The target is a protein from the Parcubacteria group that contains the C-terminal domain of transcription elongation factor GreA/GreB. The binding site is a patch of strands and adjoining loops, and the binder is a nanobody of 121 residues.

Target sequence: MNQTLAHNIQNNSIAIGDWAQVKMPDGSIREFTLASPQEINPSQGKISNESPIGKALWGHVAGDICQYRVGPNSRELLILQVKKA

Starting nanobody: QVQLQESGGGLVQAGGSLRLSCAASGRNFRSYAYGWFRQAPGTEREFVAAIAWLFGVTYYADSVKGRFTISIDKAKNTVYLQMNSLKPEDTAVYYCAAGKRVFGPGGYVYWGQGTQVTVSS

Structure prediction before any mutation:
């Protein structure tokens, strides 16, 4: 019975407290943590799951290409790595 | 909504080369990752190589590293798989696929019909 491996694969999706390294559209690499309201600090990459990038990261895993909005335009990011809290 | 059409398959002698093409079109096709997969009779479909359209990042299965190269010609909206130093064990139906996940399990949603590659001894 392989339930441990299957469950561990699903547990890698990004949720509150999790850290992600991403490749941005300009080619730069950025790091973000989805933070609870008390811990939000955008200058340190601690962002709300309601922000455009936070919404894009929520529920995704390493390897995903995610879309987020900048005004009327959509942009993409690539999730390179996820660390669970 | 993404449409994929493979071409370039055929019969080739061991040690030879072949280039597969995958023409991509449809809604938002430039925002996807593109992969090549292959399947021989009686086996599971096997990942071969992938490239992210926007980012250019590539990934290869260990069995093809150094022999196969994935690339994109953005002007022609075409993904290529250059296969060099072909071996009989490379014989398979090759599929082009598109999805939102460059690496890791799952993520490929759109698939071509496949093109046969046969490598003779």
């Amino acid at each position: 019975m392989n339930q441990t491996l299957a469950h561990n694969i699903q547990n890698n999706s990004i949720a509150i407290g999790d850290w992600a390294q991403v490749k941005m559209p300009d080619g730069s690499i950025r790091e973000f943590t989805l933070a609870s309201p008390q811990e939000i600090n955008p200058s340190q990459g601690k962002i709300s799951n309601e922000s455009p990038i936070g919404k894009a990261l929520w529920g995704h895993v390493a390897g995903d290409i995610c879309q987020y909005r900048v005004g009327p335009n959509s942009r993409e990011l690539l999730i390179l790595q996820v660390k669970k809290a | 909504q993404v449409q994929l059409q493979e071409s370039g398959g055929g019969l080739v002698q061991a040690g030879g080369s072949l280039r597969l093409s995958c023409a991509a079109s449809g809604r938002n096709f430039r925002s996807y990752a593109y992969g090549w997969f292959r399947q021989a009779p009686g086996t599971e479909r096997e990942f071969v190589a992938a490239i992210a359209w926007l980012f250019g990042v590539t990934y290869y299965a260990d069995s093809v590293k150094g022999r196969f190269t994935i690339s994109i010609d953005k002007a022609k909206n075409t993904v290529y798989l250059q296969m060099n130093s072909l071996k009989p064990e490379d014989t398979a139906v090759y599929y082009c696929a598109a999805g939102k996940r460059v690496f890791g399990p799952g993520g490929y949603v759109y698939w071509g019909q496949g093109t046969q590659v046969t490598v003779s001894s």

All structures and binding effects described here are computed predictions, and none has been measured. Residues are numbered sequentially along each chain, with no antibody numbering scheme.

In the starting model, the binder's CDR3 loop lies along a target strand, where K100 and V102 form backbone-to-backbone hydrogen bonds with target I65 and G63, respectively. Binder R101 makes a salt bridge with target D64, and binder F103 rests against target A62, G63 and L80. From CDR2, F55 meets target K23, E76, L77 and L78, while S31 in CDR1 touches target E76. Every edit is made to the current lead, the best binder so far, which at first is the starting design.

## Variant 1: R101E+F103Y

Does R101E+F103Y improve, impair or maintain binding? It likely impairs it severely, and the current lead stands.

Before the edits, binder R101 lies against target V61 and G63 and pairs with D64, while binder F103 covers target A62, G63 and L80. The variant cannot be placed reliably on the target, so its contacts are unknown. A glutamate facing the acidic D64 plausibly turns attraction into repulsion, but with two CDR3 edits together, neither can take the blame alone.

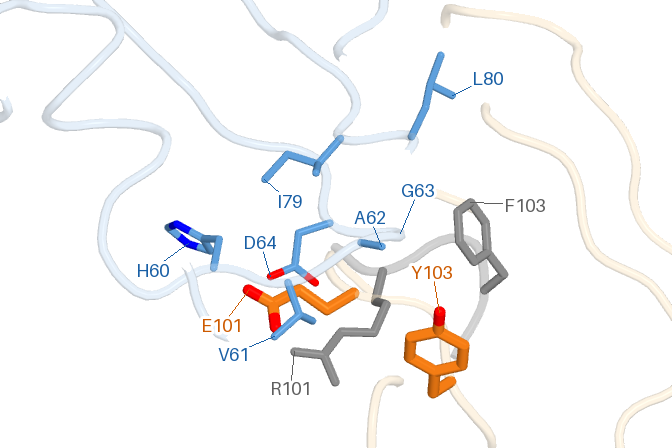
R101E+F103Y laid onto the earlier design's pose, with old side chains in gray, new ones in orange and target residues, including V61, D64 and L80, in blue. Each close-up shows one of several predicted models, with close polar atoms joined by dashes; the description keeps to bonds found in a majority of the models.

## Variant 2: R101L+F103Y

Is R101L+F103Y harmful or helpful? Very harmful, according to the prediction, so neither edit is kept.

Again, no dependable bound arrangement emerges. Leucine is uncharged, so repulsion from target D64 cannot explain both this result and the previous one. Both variants give up the arginine's salt bridge, which is a plausible common cause, although both also carry F103Y.

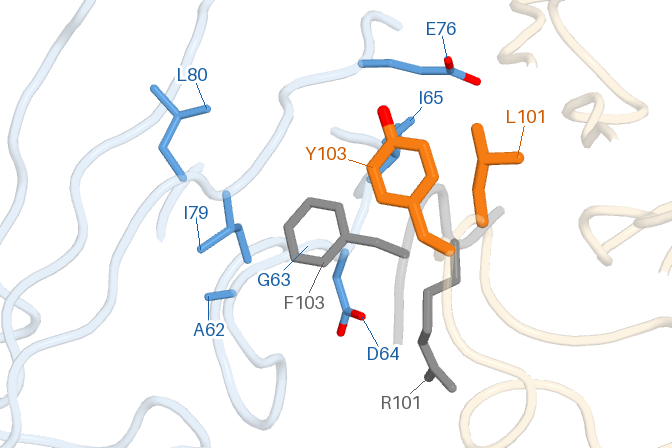
R101L+F103Y with target residues including A62, G63, D64 and L80.

## Variant 3: Y32R

Can Y32R be regarded as beneficial for engaging the target? No, it is predicted to be inconsequential, and the current lead keeps its tyrosine.

Y32, in the binder's CDR1, only grazes target I65, and arginine does the same. The added charge finds no acidic partner, which may be why it brings nothing. Elsewhere, binder F55 picks up a contact with target R75, to no evident advantage.

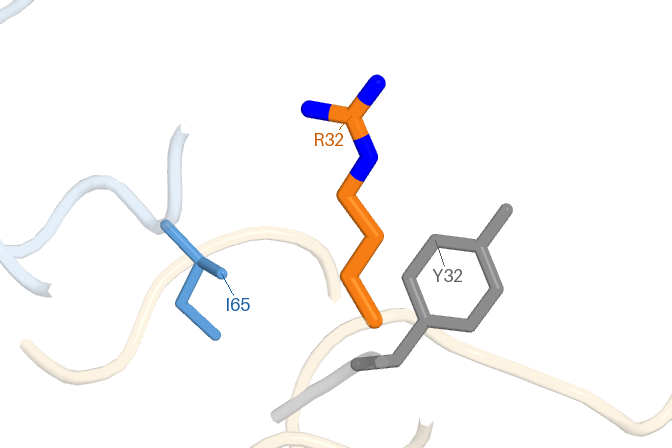
Y32R beside target I65.

## Variant 4: F55E

Would dropping F55E from the panel mean missing a better binder? No, it is expected to bind about as well as the current lead, which stays.

The binder's F55 ring lies across target K23, E76, L77 and L78. Glutamate instead sits against target P25, R75 and E76, with a salt bridge to R75 and a backbone hydrogen bond to E76, while binder V57 comes against target K23. The new polar interactions seem to make up for the lost aromatic packing.

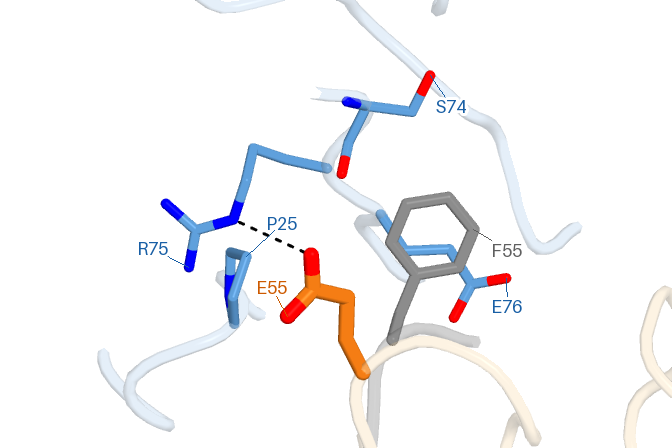
F55E with target P25, S74, R75 and E76, the old binder laid onto the new pose.

## Variant 5: F55Y

Should F55Y be considered a gain-of-binding variant? No, it loses binding in the model and is set aside.

Tyrosine adds only a hydroxyl, yet this CDR2 residue leaves target K23, L77 and L78 for S74 and R75, staying in touch with E76 and hydrogen bonding to the S74 backbone. Like glutamate, it gives up the target's two leucines, but it gains no salt bridge, and the hydrogen bond is probably too little in return.

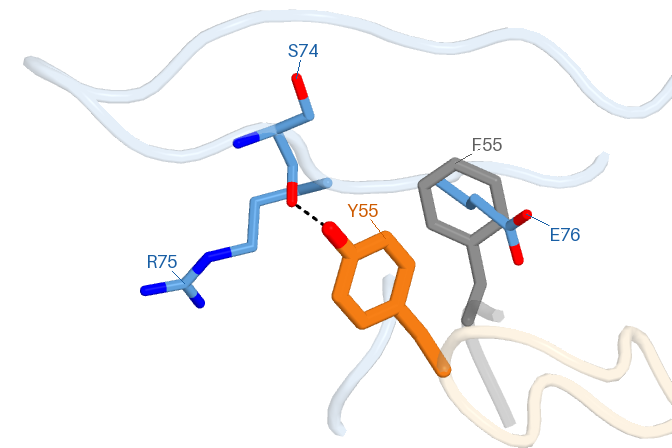
F55Y with target S74, R75 and E76, the old binder laid onto the new pose.

## Variant 6: G107R

Does G107R improve, impair or maintain binding? It likely improves it, and this variant becomes the current lead.

Neither glycine nor arginine at this CDR3 position holds a lasting contact with the target. The interface changes elsewhere, as binder F55 gains a backbone hydrogen bond to target K23. Replacing glycine may stiffen the loop, and positive charge may suit a site containing target D64 and E76, but the local contacts do not explain the gain.

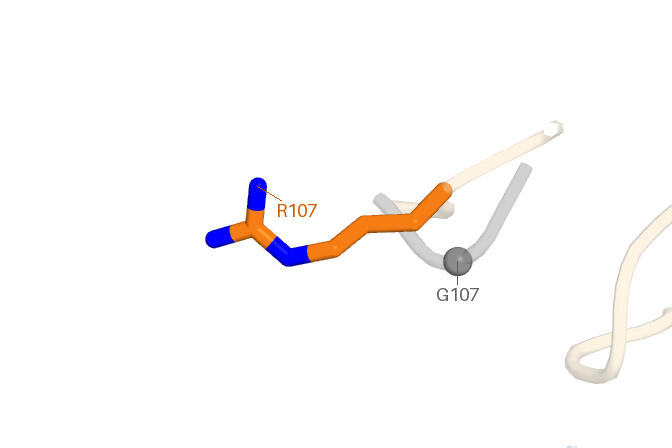
G107R, with no target residue near enough to be drawn.

## Variant 7: S31T+L54S

Is S31T+L54S harmful or helpful? Neither, apparently: predicted binding hardly moves, and the pair is not carried forward.

In the current lead, binder S31 in CDR1 and L54 in CDR2 both lean on target E76. Threonine, still small and polar, preserves the first contact, while the shorter serine at 54 loses the second. This suggests that the leucine contact is dispensable, unless the two edits offset each other.

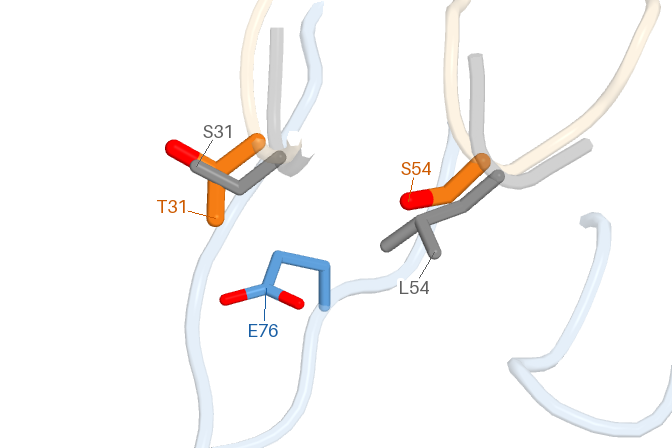
S31T+L54S near target E76.

## Variant 8: F103L

Can F103L be regarded as beneficial for engaging the target? No, it is computed to be strongly detrimental, so F103 stays.

The binder's phenylalanine covers target A62, G63 and L80, whereas leucine finds no stable hold. Its CDR3 neighbours shift too: R101 trades packing against target G63 for D64, and V102 loses target L78. Being hydrophobic is apparently not enough here. A flat ring can lie over the backbone of a small residue such as glycine in a way that a branched chain may not.

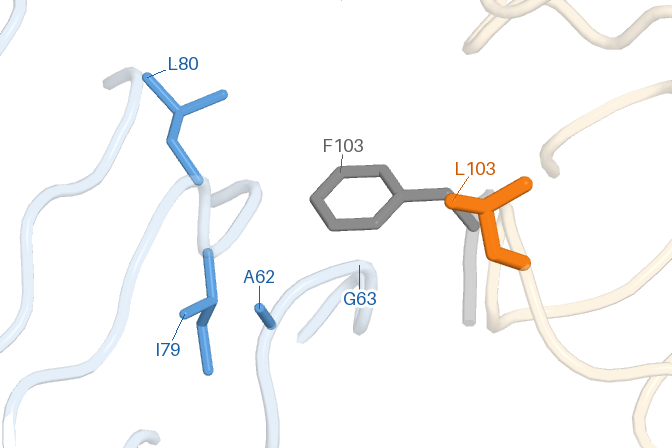
F103L with target A62, G63, I79 and L80.

## Variant 9: Y32I

Would leaving Y32I out of the panel mean missing a better binder? No, leave it out; predicted binding falls steeply.

Binder Y32 makes only glancing contact with target I65, yet with isoleucine the model finds no trustworthy placement for the nanobody. So slight a contact cannot account for the loss. Since arginine is tolerated here, one possibility is that isoleucine, which branches close to the backbone, disturbs the shape of CDR1.

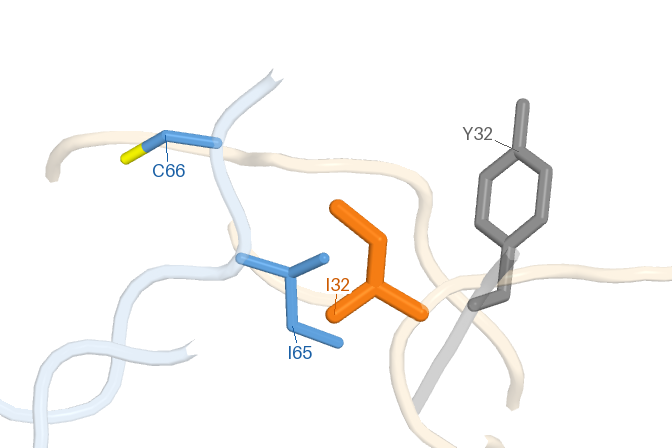
Y32I laid onto the earlier design's pose, with target I65 and C66.

## Variant 10: F103G

Should F103G be considered a gain-of-binding variant? No, it is expected to lose binding, and the current lead is unchanged.

Removing the ring ends this position's contacts with target A62, G63 and L80, and binder V102 again parts from target L78. The loss is milder than with leucine, so side-chain size alone does not set the outcome. An ill-fitting side chain may cost more than an empty space.

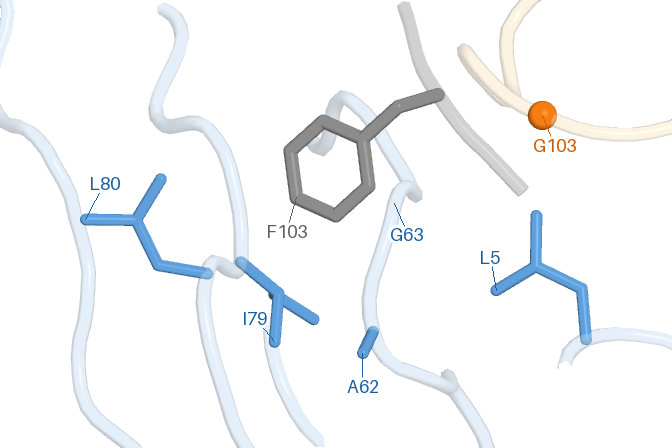
F103G with target L5, A62, G63, I79 and L80.

## Variant 11: S31Q

Does S31Q improve, impair or maintain binding? It likely impairs it, and serine is retained.

Binder S31 simply rests against target E76. Glutamine keeps that contact and adds hydrogen bonds to target Q67 and E76, so the contacts alone would suggest a gain. Surface hydrogen bonds compete with water, however, and fitting and immobilizing a longer side chain may cost more than they repay.

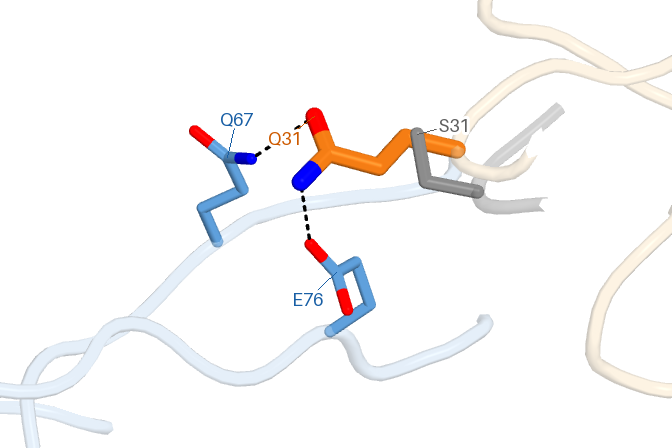
S31Q with target Q67 and E76.

## Variant 12: K100L

Is K100L harmful or helpful? Neither, by the prediction, and the current lead keeps K100.

The backbone hydrogen bond between this CDR3 residue and target I65 survives the edit, and leucine adds nonpolar contact with that same isoleucine. The position seems to work mainly through its backbone, which either residue can supply.

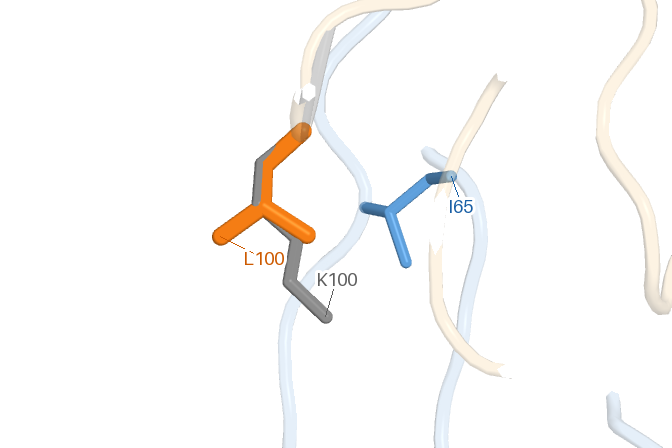
K100L beside target I65.

## Variant 13: A33S+F103Y

Can A33S+F103Y be regarded as beneficial for engaging the target? Yes, it is predicted to be beneficial, and both edits join G107R in the current lead.

In CDR1, serine at 33 merely brushes target I65, as alanine does. In CDR3, tyrosine keeps the ring's contacts with target A62, G63 and L80 and adds a hydrogen bond to the L80 backbone. The rest of the loop resettles: binder R107 now lies against target D64 and forms a salt bridge with it, and binder K100 packs against target I65. Meanwhile, binder R101 loses target V61 and G63, and binder V102 loses target L78.

The tyrosine hydroxyl is an attractive explanation, but its effect cannot be separated from that of A33S. The result does suggest that the first two variants suffer chiefly from losing R101.

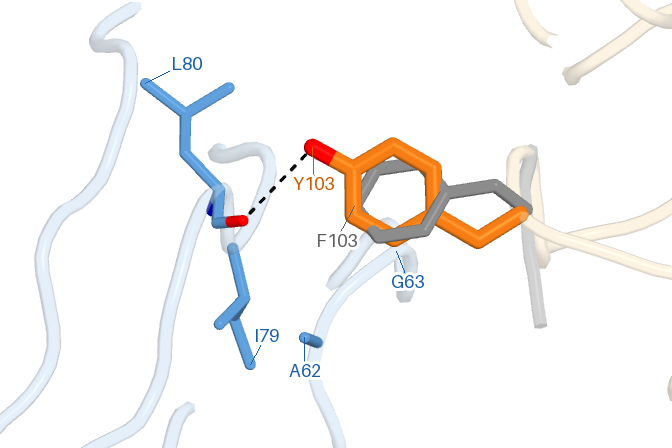
F103Y with target A62, G63, I79 and L80.

## Variant 14: S31G

Would dropping S31G from the panel mean missing a better binder? No, its computed binding is about the same, so S31 stays.

Without a side chain, this CDR1 position goes from resting on target E76 to just skimming target I65 and E76. The serine's contact therefore seems to contribute little.

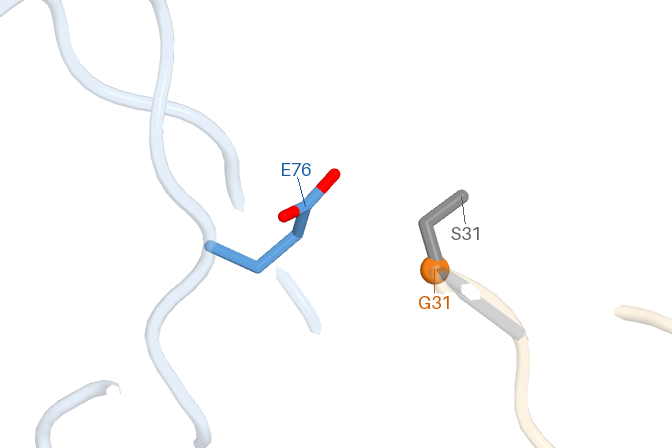
S31G near target E76.

## Variant 15: Y103V

Should Y103V be considered a gain-of-binding variant? No, the model shows a large loss of binding, and tyrosine is kept.

Valine retains neither the ring's packing against target A62, G63 and L80 nor the hydrogen bond to L80. Binder K100 and R107 also lose their packing against target I65 and D64, respectively. As with leucine, a branched aliphatic side chain appears unable to stand in for a ring that helps seat CDR3.

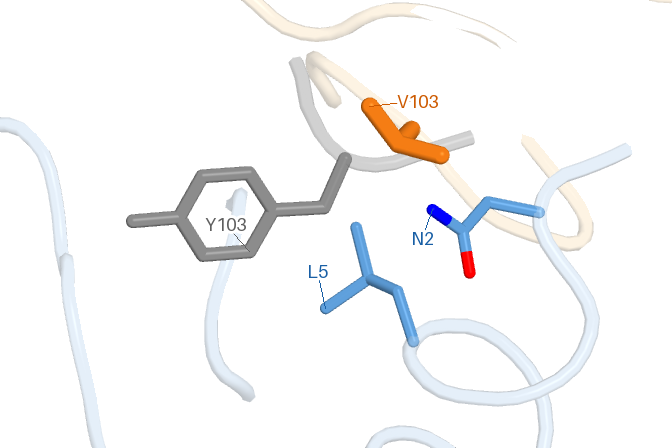
Y103V with target N2 and L5, the old binder laid onto the new pose.

## Variant 16: S31L

Does S31L improve, impair or maintain binding? It likely impairs it greatly, and the edit is not kept.

Leucine touches target E76 just as serine does. In CDR3, R101 regains target V61 and G63, while R107 stops packing against target D64. These shifts do not clearly explain so large a loss. Taken with the glutamine result, it suggests that position 31 tolerates bulk poorly, especially nonpolar bulk beside a charged carboxylate.

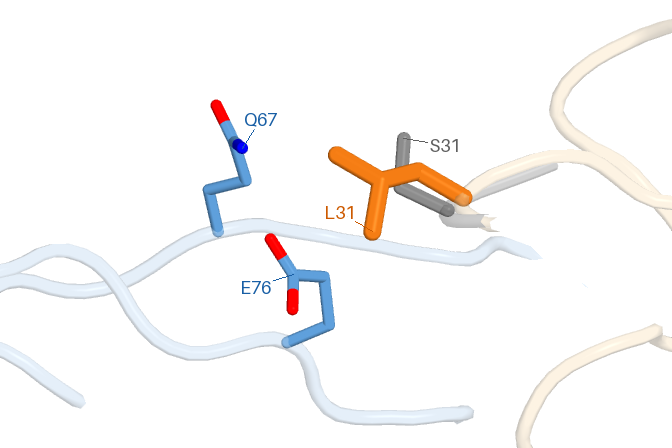
S31L with target Q67 and E76.

## What this target wants from a binder

The best design overall is variant 13, which carries A33S+F103Y+G107R. It is predicted to bind far better than the starting nanobody, and its interface is modelled with confidence.

Final sequence: QVQLQESGGGLVQAGGSLRLSCAASGRNFRSYSYGWFRQAPGTEREFVAAIAWLFGVTYYADSVKGRFTISIDKAKNTVYLQMNSLKPEDTAVYYCAAGKRVYGPGRYVYWGQGTQVTVSS

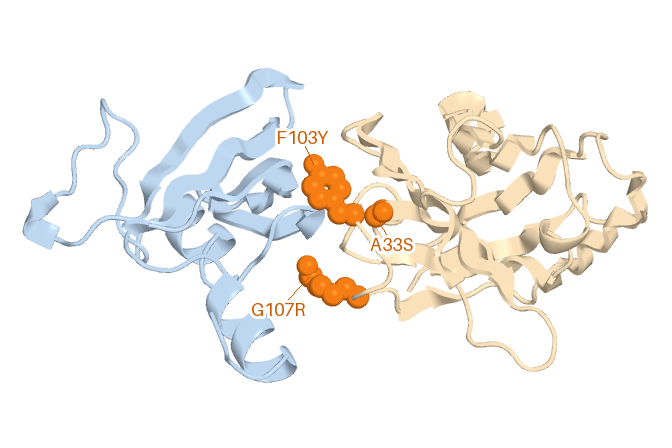
The whole final complex, with the target in pale blue, the binder in pale orange and the side chains changed by A33S+F103Y+G107R as orange spheres.

The predictions favor a CDR3 whose backbone at 100 and 102 pairs with target I65 and G63, with either lysine or leucine serving at 100. They favor arginines at binder 101 and 107, both of which end up paired with target D64. At binder 103 they favor an aromatic ring over target A62, G63 and L80, and the best result comes from tyrosine, bonded to the L80 backbone, together with serine at binder 33.

In CDR2, F55 covers target K23, M24, E76, L77 and L78, flanked by binder L54 and V57, and a glutamate that reaches target R75 does about as well. In CDR1, the predictions favor a small residue at 31, such as serine or glycine.

They argue against glutamine or leucine at binder 31, isoleucine at 32, tyrosine at 55, loss of the ring at 103 and, probably, loss of the positive charge at 101. An added hydrogen bond is no guarantee of better predicted binding, particularly when it displaces existing packing or brings extra bulk.